# An antibody Fv against acyl carrier protein, question by question

The target is acyl carrier protein from Clostridia: MMLTEIRTRIAQQLNIPVDNITADSKLVDDLKADSLDIVELVTSLEEEYNIEISDEDIKNIRTVGDVVRFIESK

The starting Fv, numbered sequentially along each chain: VH: QVQLVQSGAEVKKPGASVKVSCKAFGYTFRRHNIHWVRQAPGQGLEWVGWIKPLKGRTNYAQKFQGRVTMTRDTSISTAYMELSRLRSDDTAVYYCAREHPFQIRLDIWGQGTMVTVSS VL: DIQMTQSPSSVSASVGDRVTIACRASESIEHALNWYQQRPGKAPQLLIYAANKLHSGVPSRFSGSGSGTDFTLTINSLQPEDFATYYCQQVYSVEMTFGGGTKLEIK

This is the structural model for those sequences.
């Protein structure tokens, strides 16, 4: 299940408790990710799944659940 | 080939500091966190912390907070761990290990650096 | 932090045996658990990640199971090269902790 993996990555990157992260959590508004945090997350996903994530894809990713759904659509 | 190569063994007196290096080969250094894990003689593995090479962000185990400093030099693909105010129970092999960028796991380990603290 | 307890601390077994090693977390870590093998005098090597996923190049006689708090590493048909110490590690929390290890001795 990808939700655990994505929650733990975000918790590590932002230094926040993983239990505070849900599928509905907004990366910027709720979890306070900055643009560099987003770039680092995107880079990690591209490497893990051997894919490219476009600027258009990034616009559609606002919550943790959006990240999960994006990865699962590949 | 992907590998991590660590600096050589160190012998230190109590109260001193030690700085261990870990040079990465065969992969994009900035994309992988580097963890430090130690193992006292005859004992288990103990997580010390990690550094994210891109921005230098670190996380340390609470036990080492205030005594450990992790840094890196991205121009030479090298991570460092410095441990200060050494005491005899800091005697251990210190490993660096590469974290897989997405699914957290330590997939490549350095050969280890023996640090001996003796009075 | 999350405490990881391994059992047994040591086990003796014969070539060909099936060996099971347990790891228990003090609180749920979902499936965020890794297993490592450390042969004498060597650095640890990754065996299993995400509780049950086999790392590339690891023989299929190794398998992992469990979720939540209770996890198991199983070695089917033990080989002489499996003489080593095995460690679990939780990677659920920011402070990632290891179990105390299980030393496997070949009779």
């Amino acid at each position: 299940m990808m939700l655990t993996e994505i929650r733990t990555r975000i918790a590590q990157q932002l230094n926040i408790p993983v239990d505070n992260i849900t599928a509905d959590s907004k990366l910027v508004d709720d979890l306070k990710a900055d643009s560099l945090d987003i770039v680092e997350l995107v880079t990690s996903l591209e490497e893990e799944y051997n894919i490219e994530i476009s600027d258009e894809d990034i616009k559609n990713i606002r919550t943790v659940g959006d990240v999960v759904r994006f990865i699962e659509s590949k | 080939q992907v590998q991590l190569v660590q600096s050589g063994a160190e012998v230190k007196k109590p109260g001193a500091s030690v700085k261990v290096s870990c040079k990465a080969f065969g992969y994009t250094f900035r994309r992988h966190n580097i963890h430090w894990v130690r193992q006292a003689p005859g004992q288990g593995l103990e997580w010390v912390g990690w550094i994210k090479p891109l921005k230098g962000r670190t996380n340390y185990a609470q036990k080492f907070q205030g005594r450990v400093t992790m840094t890196r030099d991205t121009s030479i693909s090298t991570a460092y761990m410095e441990l200060s105010r050494l005491r005899s129970d800091d005697t251990a092999v210190y490993y660096c290990a590469r974290e897989h960028p997405f699914q957290i796991r330590l997939d490549i380990w350095g050969q280890g650096t023996m640090v001996t603290v003796s009075s | 932090d999350i405490q990881m307890t391994q059992s047994p601390s040591s086990v003796s077994a014969s070539v060909g045996d099936r060996v099971t090693i347990a790891c228990r977390a003090s609180e749920s870590i979902e499936h965020a658990l890794n297993w490592y093998q450390q042969r004498p005098g060597k650095a640890p090597q990754l065996l299993i990640y995400a509780a049950n996923k086999l790392h590339s190049g690891v023989p299929s006689r190794f398998s992992g199971s469990g979720s939540g708090t209770d996890f198991t590493l199983t070695i089917n048909s033990l080989q002489p090269e499996d003489f080593a110490t095995y460690y679990c590690q939780q990677v659920y929390s920011v402070e990632m902790t290891f179990g105390g290890g299980t030393k496997l001795e070949i009779k």

Every structure and every effect on binding here is a computed estimate, presumably reasonable but never measured.

## CDR-H2 and CDR-L1

Does heavy N59D weaken binding?

Prediction: Yes, severely. Heavy Asn59 only grazes target Gln12 and Asn15, yet with aspartate there the Fv has no reliable modelled pose. Such slight contacts do not explain the drop, though an added negative charge may be unwelcome near this acidic target. The starting design remains our baseline.

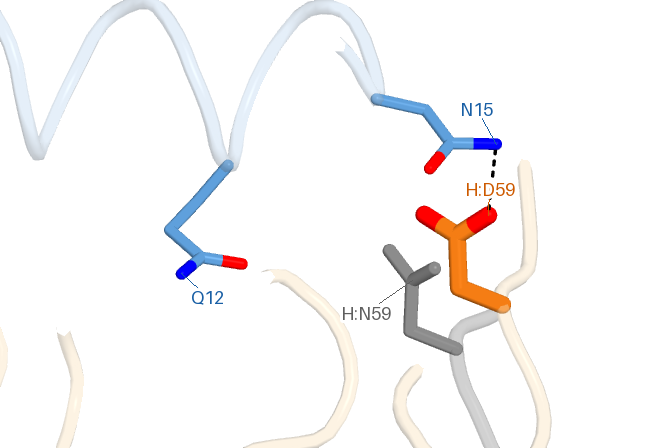
Heavy N59D beside target Gln12 and Asn15, with the old side chain gray, the new one orange and target residues blue. Only one of the repeated predictions is pictured each time, with dashes for its possible hydrogen bonds; the text goes by what most predictions agree on, which may be fewer bonds.

Does light E30S make this a better or a worse binder?

Prediction: A much worse binder. Light Glu30 forms a salt bridge with target Arg7 and both touches and hydrogen-bonds to target Thr4. With serine, the complex cannot be placed with confidence. A short, neutral side chain probably cannot replace the carboxylate, and Glu30 stays.

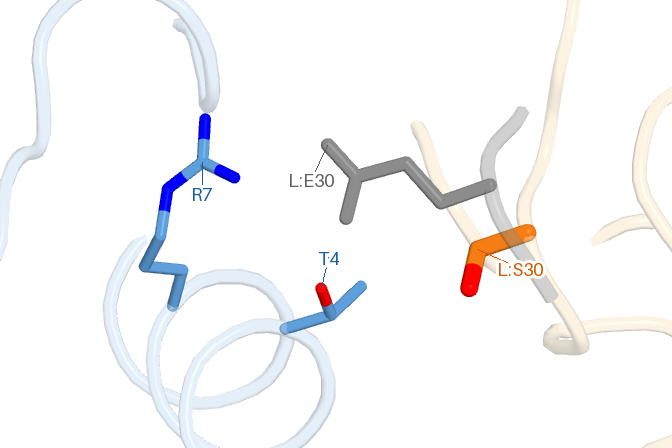
Light E30S with target Thr4 and Arg7.

## The heavy-chain loops against the target's helices

Suppose we introduce heavy N33T and heavy P101T. What happens to binding?

Prediction: Binding increases greatly. Heavy Asn33 brushes target Arg9 and Gln12, and threonine brushes only Gln12. Heavy Thr101 keeps the proline's backbone hydrogen bonds to target Arg9 and Ser44 but gives up its packing against Ser44 and Glu47.

Nearby, heavy Arg31 gains salt bridges to target Glu40 and Glu47 and a hydrogen bond to Ser44, while heavy His32 and His100 lose hydrogen bonds to target Glu47 and Glu48, respectively. The loops may settle so that the arginine reaches this acidic helix, although we cannot credit either mutation alone. Both enter the baseline.

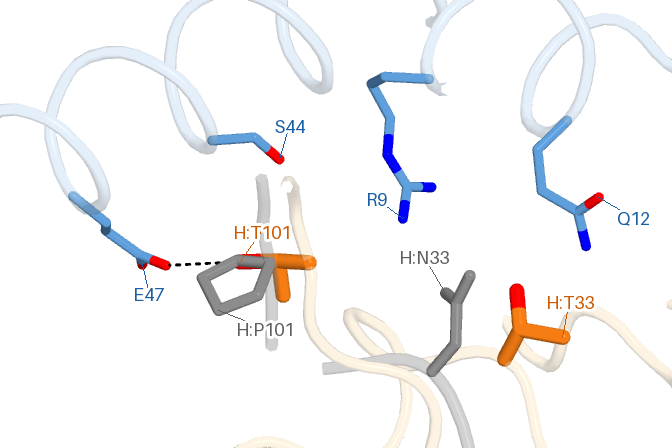
Heavy P101T and N33T with target Arg9, Gln12, Ser44 and Glu47.

Do heavy L54V and light V91I together weaken binding?

Prediction: Yes, by a wide margin. Heavy Leu54 rests against target Leu36 and Glu40, whereas the shorter valine makes no lasting contact. Heavy Arg31 also loses its links to target Glu40 and Ser44. Light Ile91 packs against target Thr8, which valine only skims. The heavy-chain losses plausibly outweigh that gain, but the mutations are not tested separately. Neither is kept.

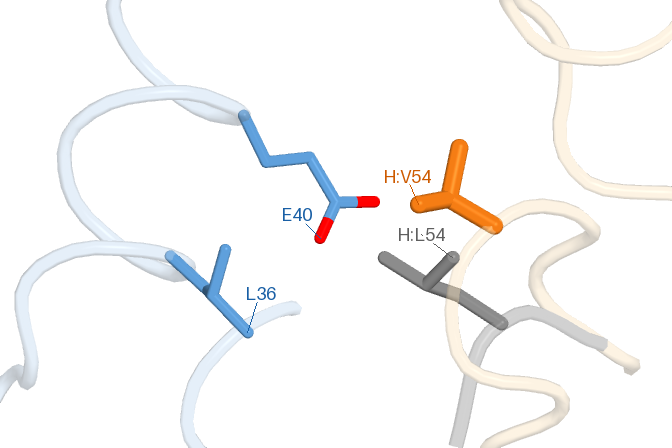
Heavy L54V with target Leu36 and Glu40.

Would you expect a better or a worse binder from heavy T101D?

Prediction: A far worse one. Aspartate preserves the backbone hydrogen bonds to target Arg9 and Ser44, but brings a negative charge close to target Glu47 and Glu48. Heavy Arg31 also loses its hydrogen bond to target Ser44. Repulsion between carboxylates is the likely cause, and the baseline keeps the neutral threonine.

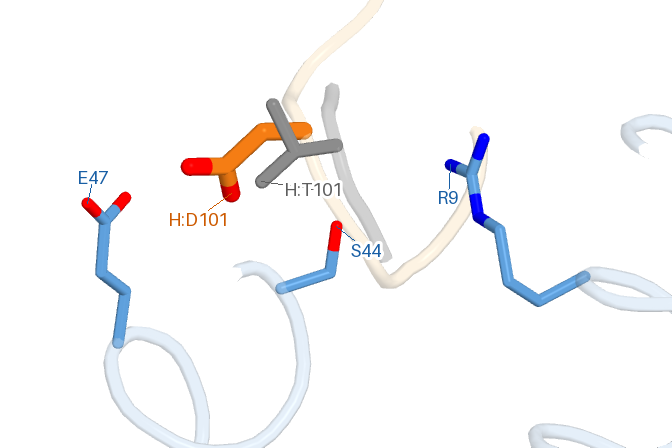
Heavy T101D with target Arg9, Ser44 and Glu47.

If we make heavy K52R, what happens to binding?

Prediction: Binding stays about level. Heavy Lys52 hydrogen-bonds to the backbone of target Gln12 and lies against Gln13. Arginine engages both and adds a salt bridge to target Glu40, while still holding a positive charge near target Arg9. Meanwhile, heavy Arg31 loses its own bonds to target Glu40 and Ser44, so gains and losses may cancel. The baseline is unchanged.

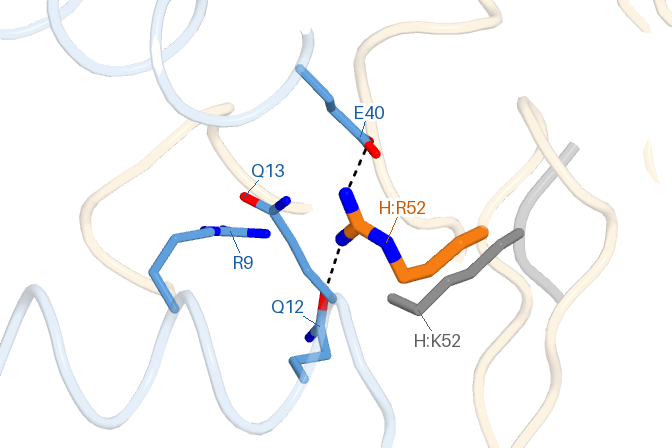
Heavy K52R with target Arg9, Gln12, Gln13 and Glu40.

## The light-chain loops and their heavy-chain neighbours

Does light E95R weaken binding?

Prediction: No, it strengthens it. Neither glutamate nor arginine makes a persistent contact with the target here, so direct contacts offer no explanation. One possibility is that swapping a negative charge for a positive one improves long-range attraction to an acidic protein. Light Arg95 joins the baseline.

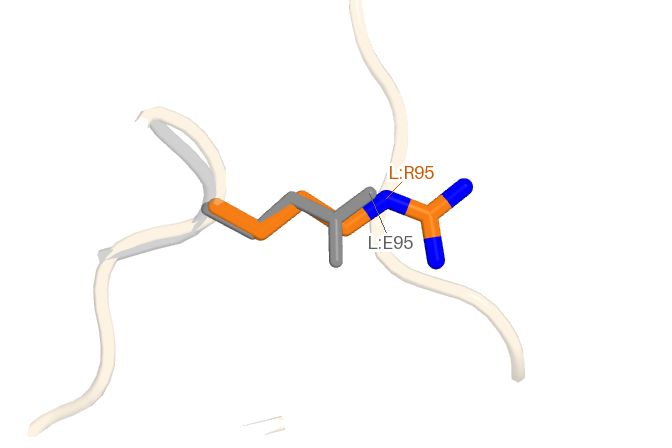
Light E95R, with no target residue near enough to be drawn.

Taken together, do heavy F102V, light V91N and light V94W give a better or a worse binder?

Prediction: A much worse binder. Heavy Phe102 nestles among target Glu5, Ile6, Arg9, Leu45, Glu48 and Tyr49, spanning two helices. Valine reaches only the helix carrying target Leu45 and loses the backbone hydrogen bond to Arg9.

Light Asn91, like the valine before it, scarcely meets target Thr8. Light Trp94 trades contact with target Ala11 for Gln12, Asn15, Ile16 and Pro17. Losing the phenyl ring between the helices is a reasonable suspect, though this variant cannot isolate it. None of these mutations is carried forward.

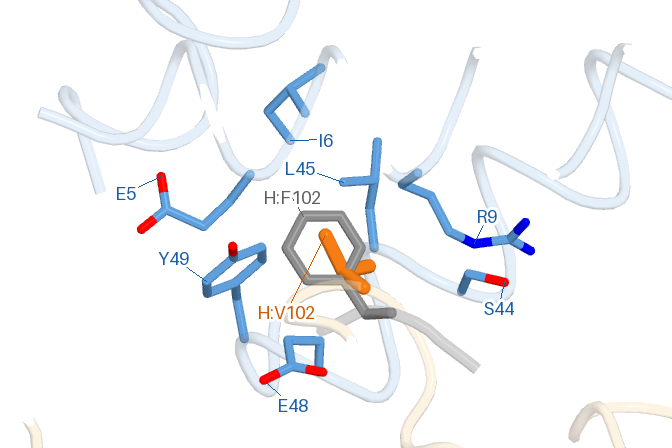
Heavy F102V among target Glu5, Ile6, Arg9, Ser44, Leu45, Glu48 and Tyr49.

Now we introduce heavy R31K with light A50V. How does binding respond?

Prediction: Binding decreases. Lysine retains the salt bridge to target Glu47 but lacks the arginine's contacts with target Glu40, Thr43 and Ser44. Light Val50 leans on target Glu5, which alanine hardly reaches. Arginine's broad guanidinium group can serve several partners at once, which may be what is missed here, although the valine could contribute too. The baseline stands.

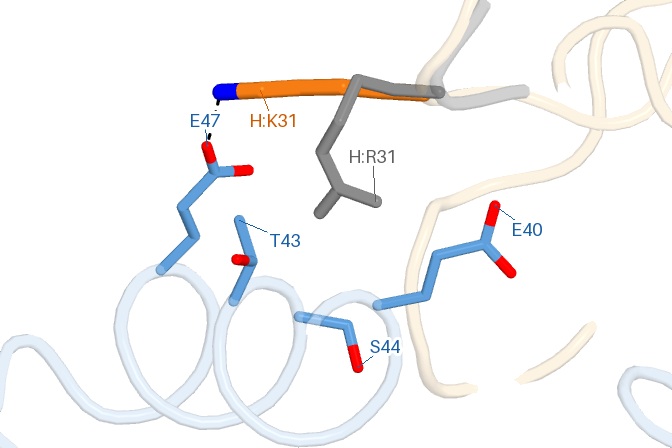
Heavy R31K with target Glu40, Thr43, Ser44 and Glu47.

Is binding weakened by heavy K52A together with heavy F102M?

Prediction: Yes, greatly. Heavy Ala52 removes the charge near target Arg9 but also gives up contact with Gln12 and Gln13. Heavy Met102 occupies much of the phenylalanine's site, adding target Leu41 and Ser44 and losing Glu5, while its backbone hydrogen bond moves from target Arg9 to Glu48. Heavy His100 loses its backbone bond to target Arg9 as well. A flexible chain may brace this loop less well than a ring, though the alanine may share the blame. Both are dropped.

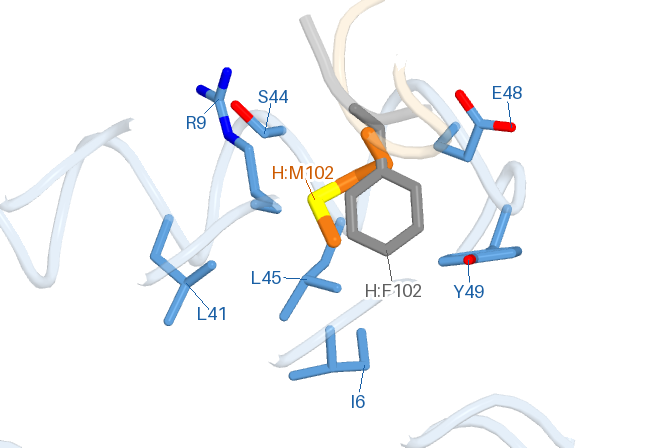
Heavy F102M among target Ile6, Arg9, Leu41, Ser44, Leu45, Glu48 and Tyr49.

How would you judge heavy H35Q, heavy K52Y and light Y92K: better or worse?

Prediction: A worse binder. Heavy Gln35 loses the histidine's faint contact with target Gln12, and heavy Tyr52 keeps target Gln13 but lets go of Gln12. Light Tyr92 hydrogen-bonds to target Arg7 and Asp19 and lies against Val18. Lysine there keeps the Val18 contact and forms a salt bridge with Asp19, but loses Arg7. The new charge pair apparently does not repay the combined losses, and the baseline holds.

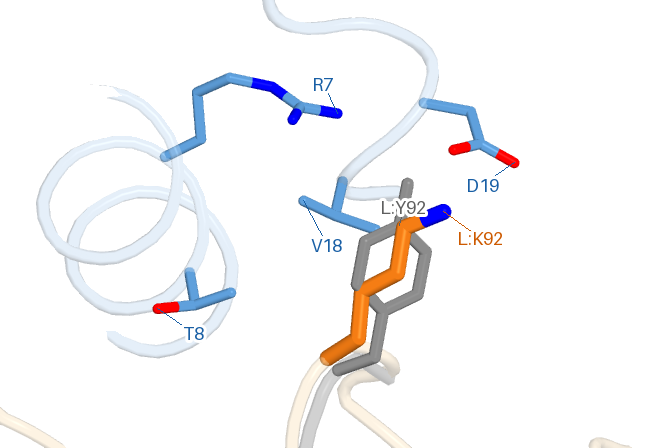
Light Y92K with target Arg7, Thr8, Val18 and Asp19.

## CDR-L1 and the target's first helix

Say we introduce light E30W. What becomes of binding?

Prediction: Binding falls sharply. The glutamate that holds target Thr4 and Arg7 is gone, and no dependable pose emerges. Small serine and bulky tryptophan fare alike here, which suggests that the negative charge facing target Arg7 matters more than size. Light Glu30 stays.

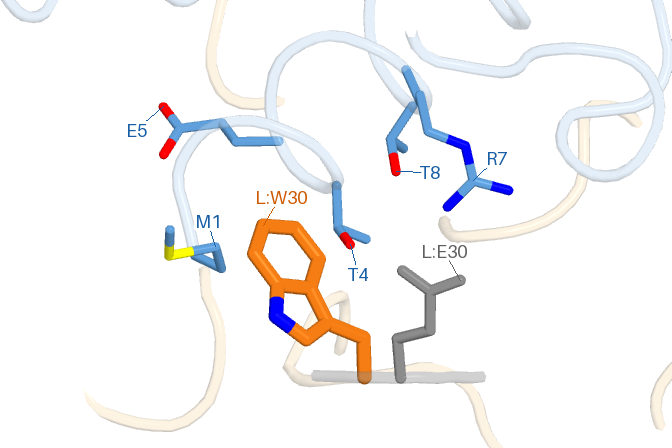
Light E30W with target Met1, Thr4, Glu5, Arg7 and Thr8.

Does pairing heavy R31K with light H31E weaken binding?

Prediction: Yes, it does. Heavy Lys31 again holds only target Glu47. Light His31 touches target Met1, Thr4 and Glu5, with hydrogen bonds to Glu5 and the Met1 backbone. Glutamate still touches Met1 and hydrogen-bonds to Thr4, but loses the like-charged Glu5. Both variants containing heavy R31K fall behind, which casts suspicion on the lysine without isolating it. Neither mutation is kept.

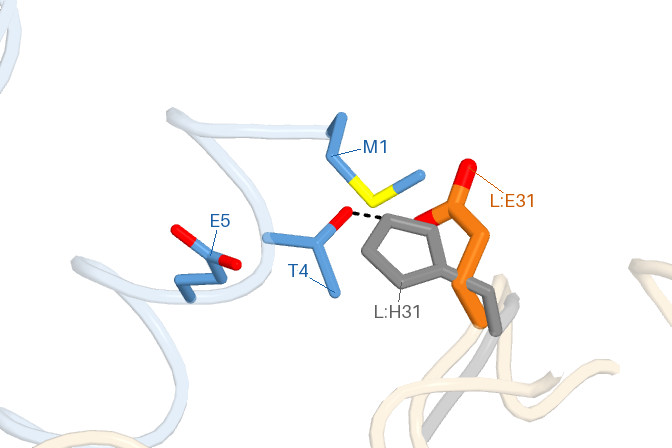
Light H31E with target Met1, Thr4 and Glu5.

## CDR-H2 and CDR-H3

Do heavy K52N, Q103M and R105Y turn the baseline into a better or a worse binder?

Prediction: A better binder. Heavy Asn52 gives up the lysine's contacts with target Gln12 and Gln13 and removes its charge near Arg9. Heavy Met103 lies against target Glu5 as glutamine does, without the hydrogen bond to Glu48. Heavy position 105 has no stable contact before or after. Elsewhere, heavy Arg57 gains packing with target Leu14 and a salt bridge to Asp37, and heavy Thr58 gains a backbone hydrogen bond to target Asn15.

CDR-H2 may be seated better. Still, the variants with alanine or tyrosine at heavy 52 also remove the charge and fare worse, so charge relief is no guarantee, and the credit belongs to the set. All three mutations enter the baseline.

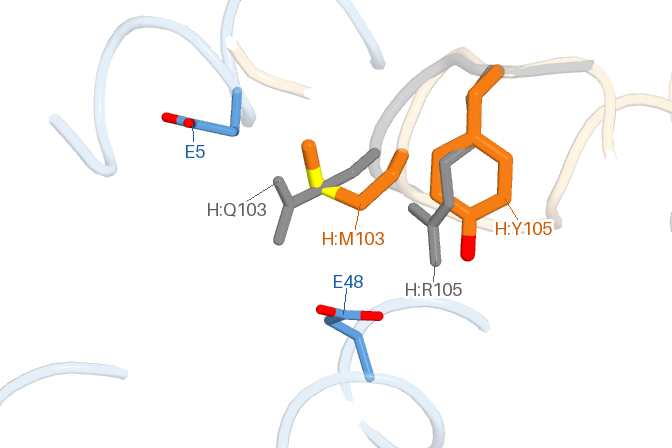
Heavy Q103M and R105Y with target Glu5 and Glu48.

What happens to binding if we introduce heavy H100G?

Prediction: Binding stays roughly where it is. Heavy His100 hydrogen-bonds to target Arg9 through its backbone, and glycine does the same, so the imidazole ring seems to add little. The baseline retains histidine.

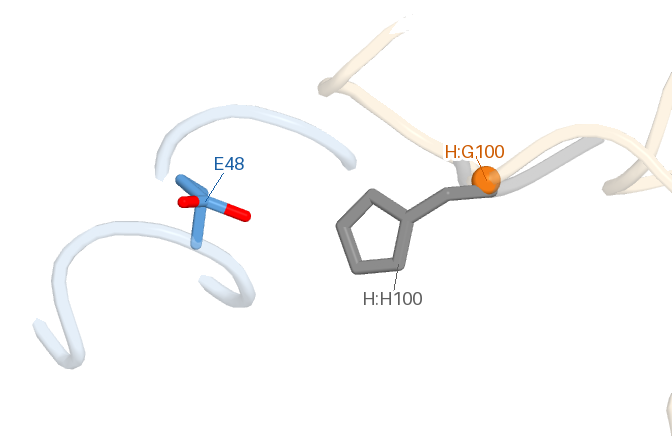
Heavy H100G with target Glu48.

Do heavy R57K, heavy E99T and light E30H weaken binding?

Prediction: Yes, drastically. In the baseline, heavy Arg57 engages target Gln13, Leu14 and Asp37, heavy Glu99 holds target Arg9 and Gln12, and light Glu30 holds target Thr4 and Arg7. Each mutation alters a salt-bridge partner, and the variant has no trustworthy pose from which to read new contacts. Given the other substitutions at light 30, that change alone might suffice, but we cannot divide the blame. None is kept.

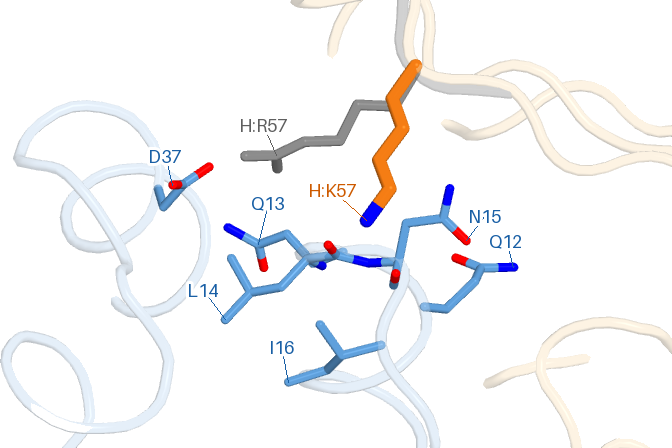
Heavy R57K, laid onto the baseline's pose, with target Gln12, Gln13, Leu14, Asn15, Ile16 and Asp37.

## The whole interface

The best design of the series carries heavy N33T, K52N, P101T, Q103M and R105Y with light E95R, and is predicted to bind far better than the start, with a confidently modelled interface.

Its sequence: VH: QVQLVQSGAEVKKPGASVKVSCKAFGYTFRRHTIHWVRQAPGQGLEWVGWINPLKGRTNYAQKFQGRVTMTRDTSISTAYMELSRLRSDDTAVYYCAREHTFMIYLDIWGQGTMVTVSS VL: DIQMTQSPSSVSASVGDRVTIACRASESIEHALNWYQQRPGKAPQLLIYAANKLHSGVPSRFSGSGSGTDFTLTINSLQPEDFATYYCQQVYSVRMTFGGGTKLEIK

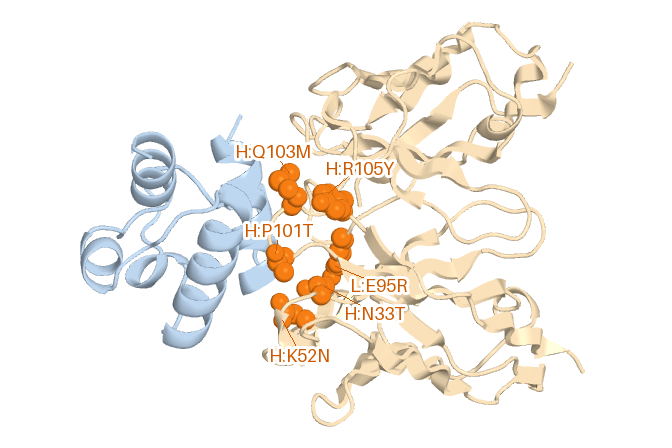
The final complex, with the target pale blue, the binder pale orange and side chains that differ from the start as orange spheres.

So what does this target want from a binder? The predictions favor charges matched to each patch. Glutamates at light 30 and heavy 99 face target Arg7 and Arg9, with the clearest evidence at light 30. Arginine at heavy 31 spans target Glu40 and Glu47, while heavy Lys55 and Arg57 meet the patch formed by target Asp34 and Asp37.

For packing, they favor phenylalanine at heavy 102 between the helices, leucine at heavy 54 against target Leu36, and tyrosine at light 92 against target Val18, though each is changed only alongside other mutations. Neutral polar side chains suit heavy 59 and 101, arginine is preferred to glutamate at light 95, and heavy 100 appears to need only its backbone.

The predictions argue against aspartate at heavy 59 or 101, against replacing light Glu30, and, less directly, against shrinking the hydrophobic side chains at heavy 54 and 102.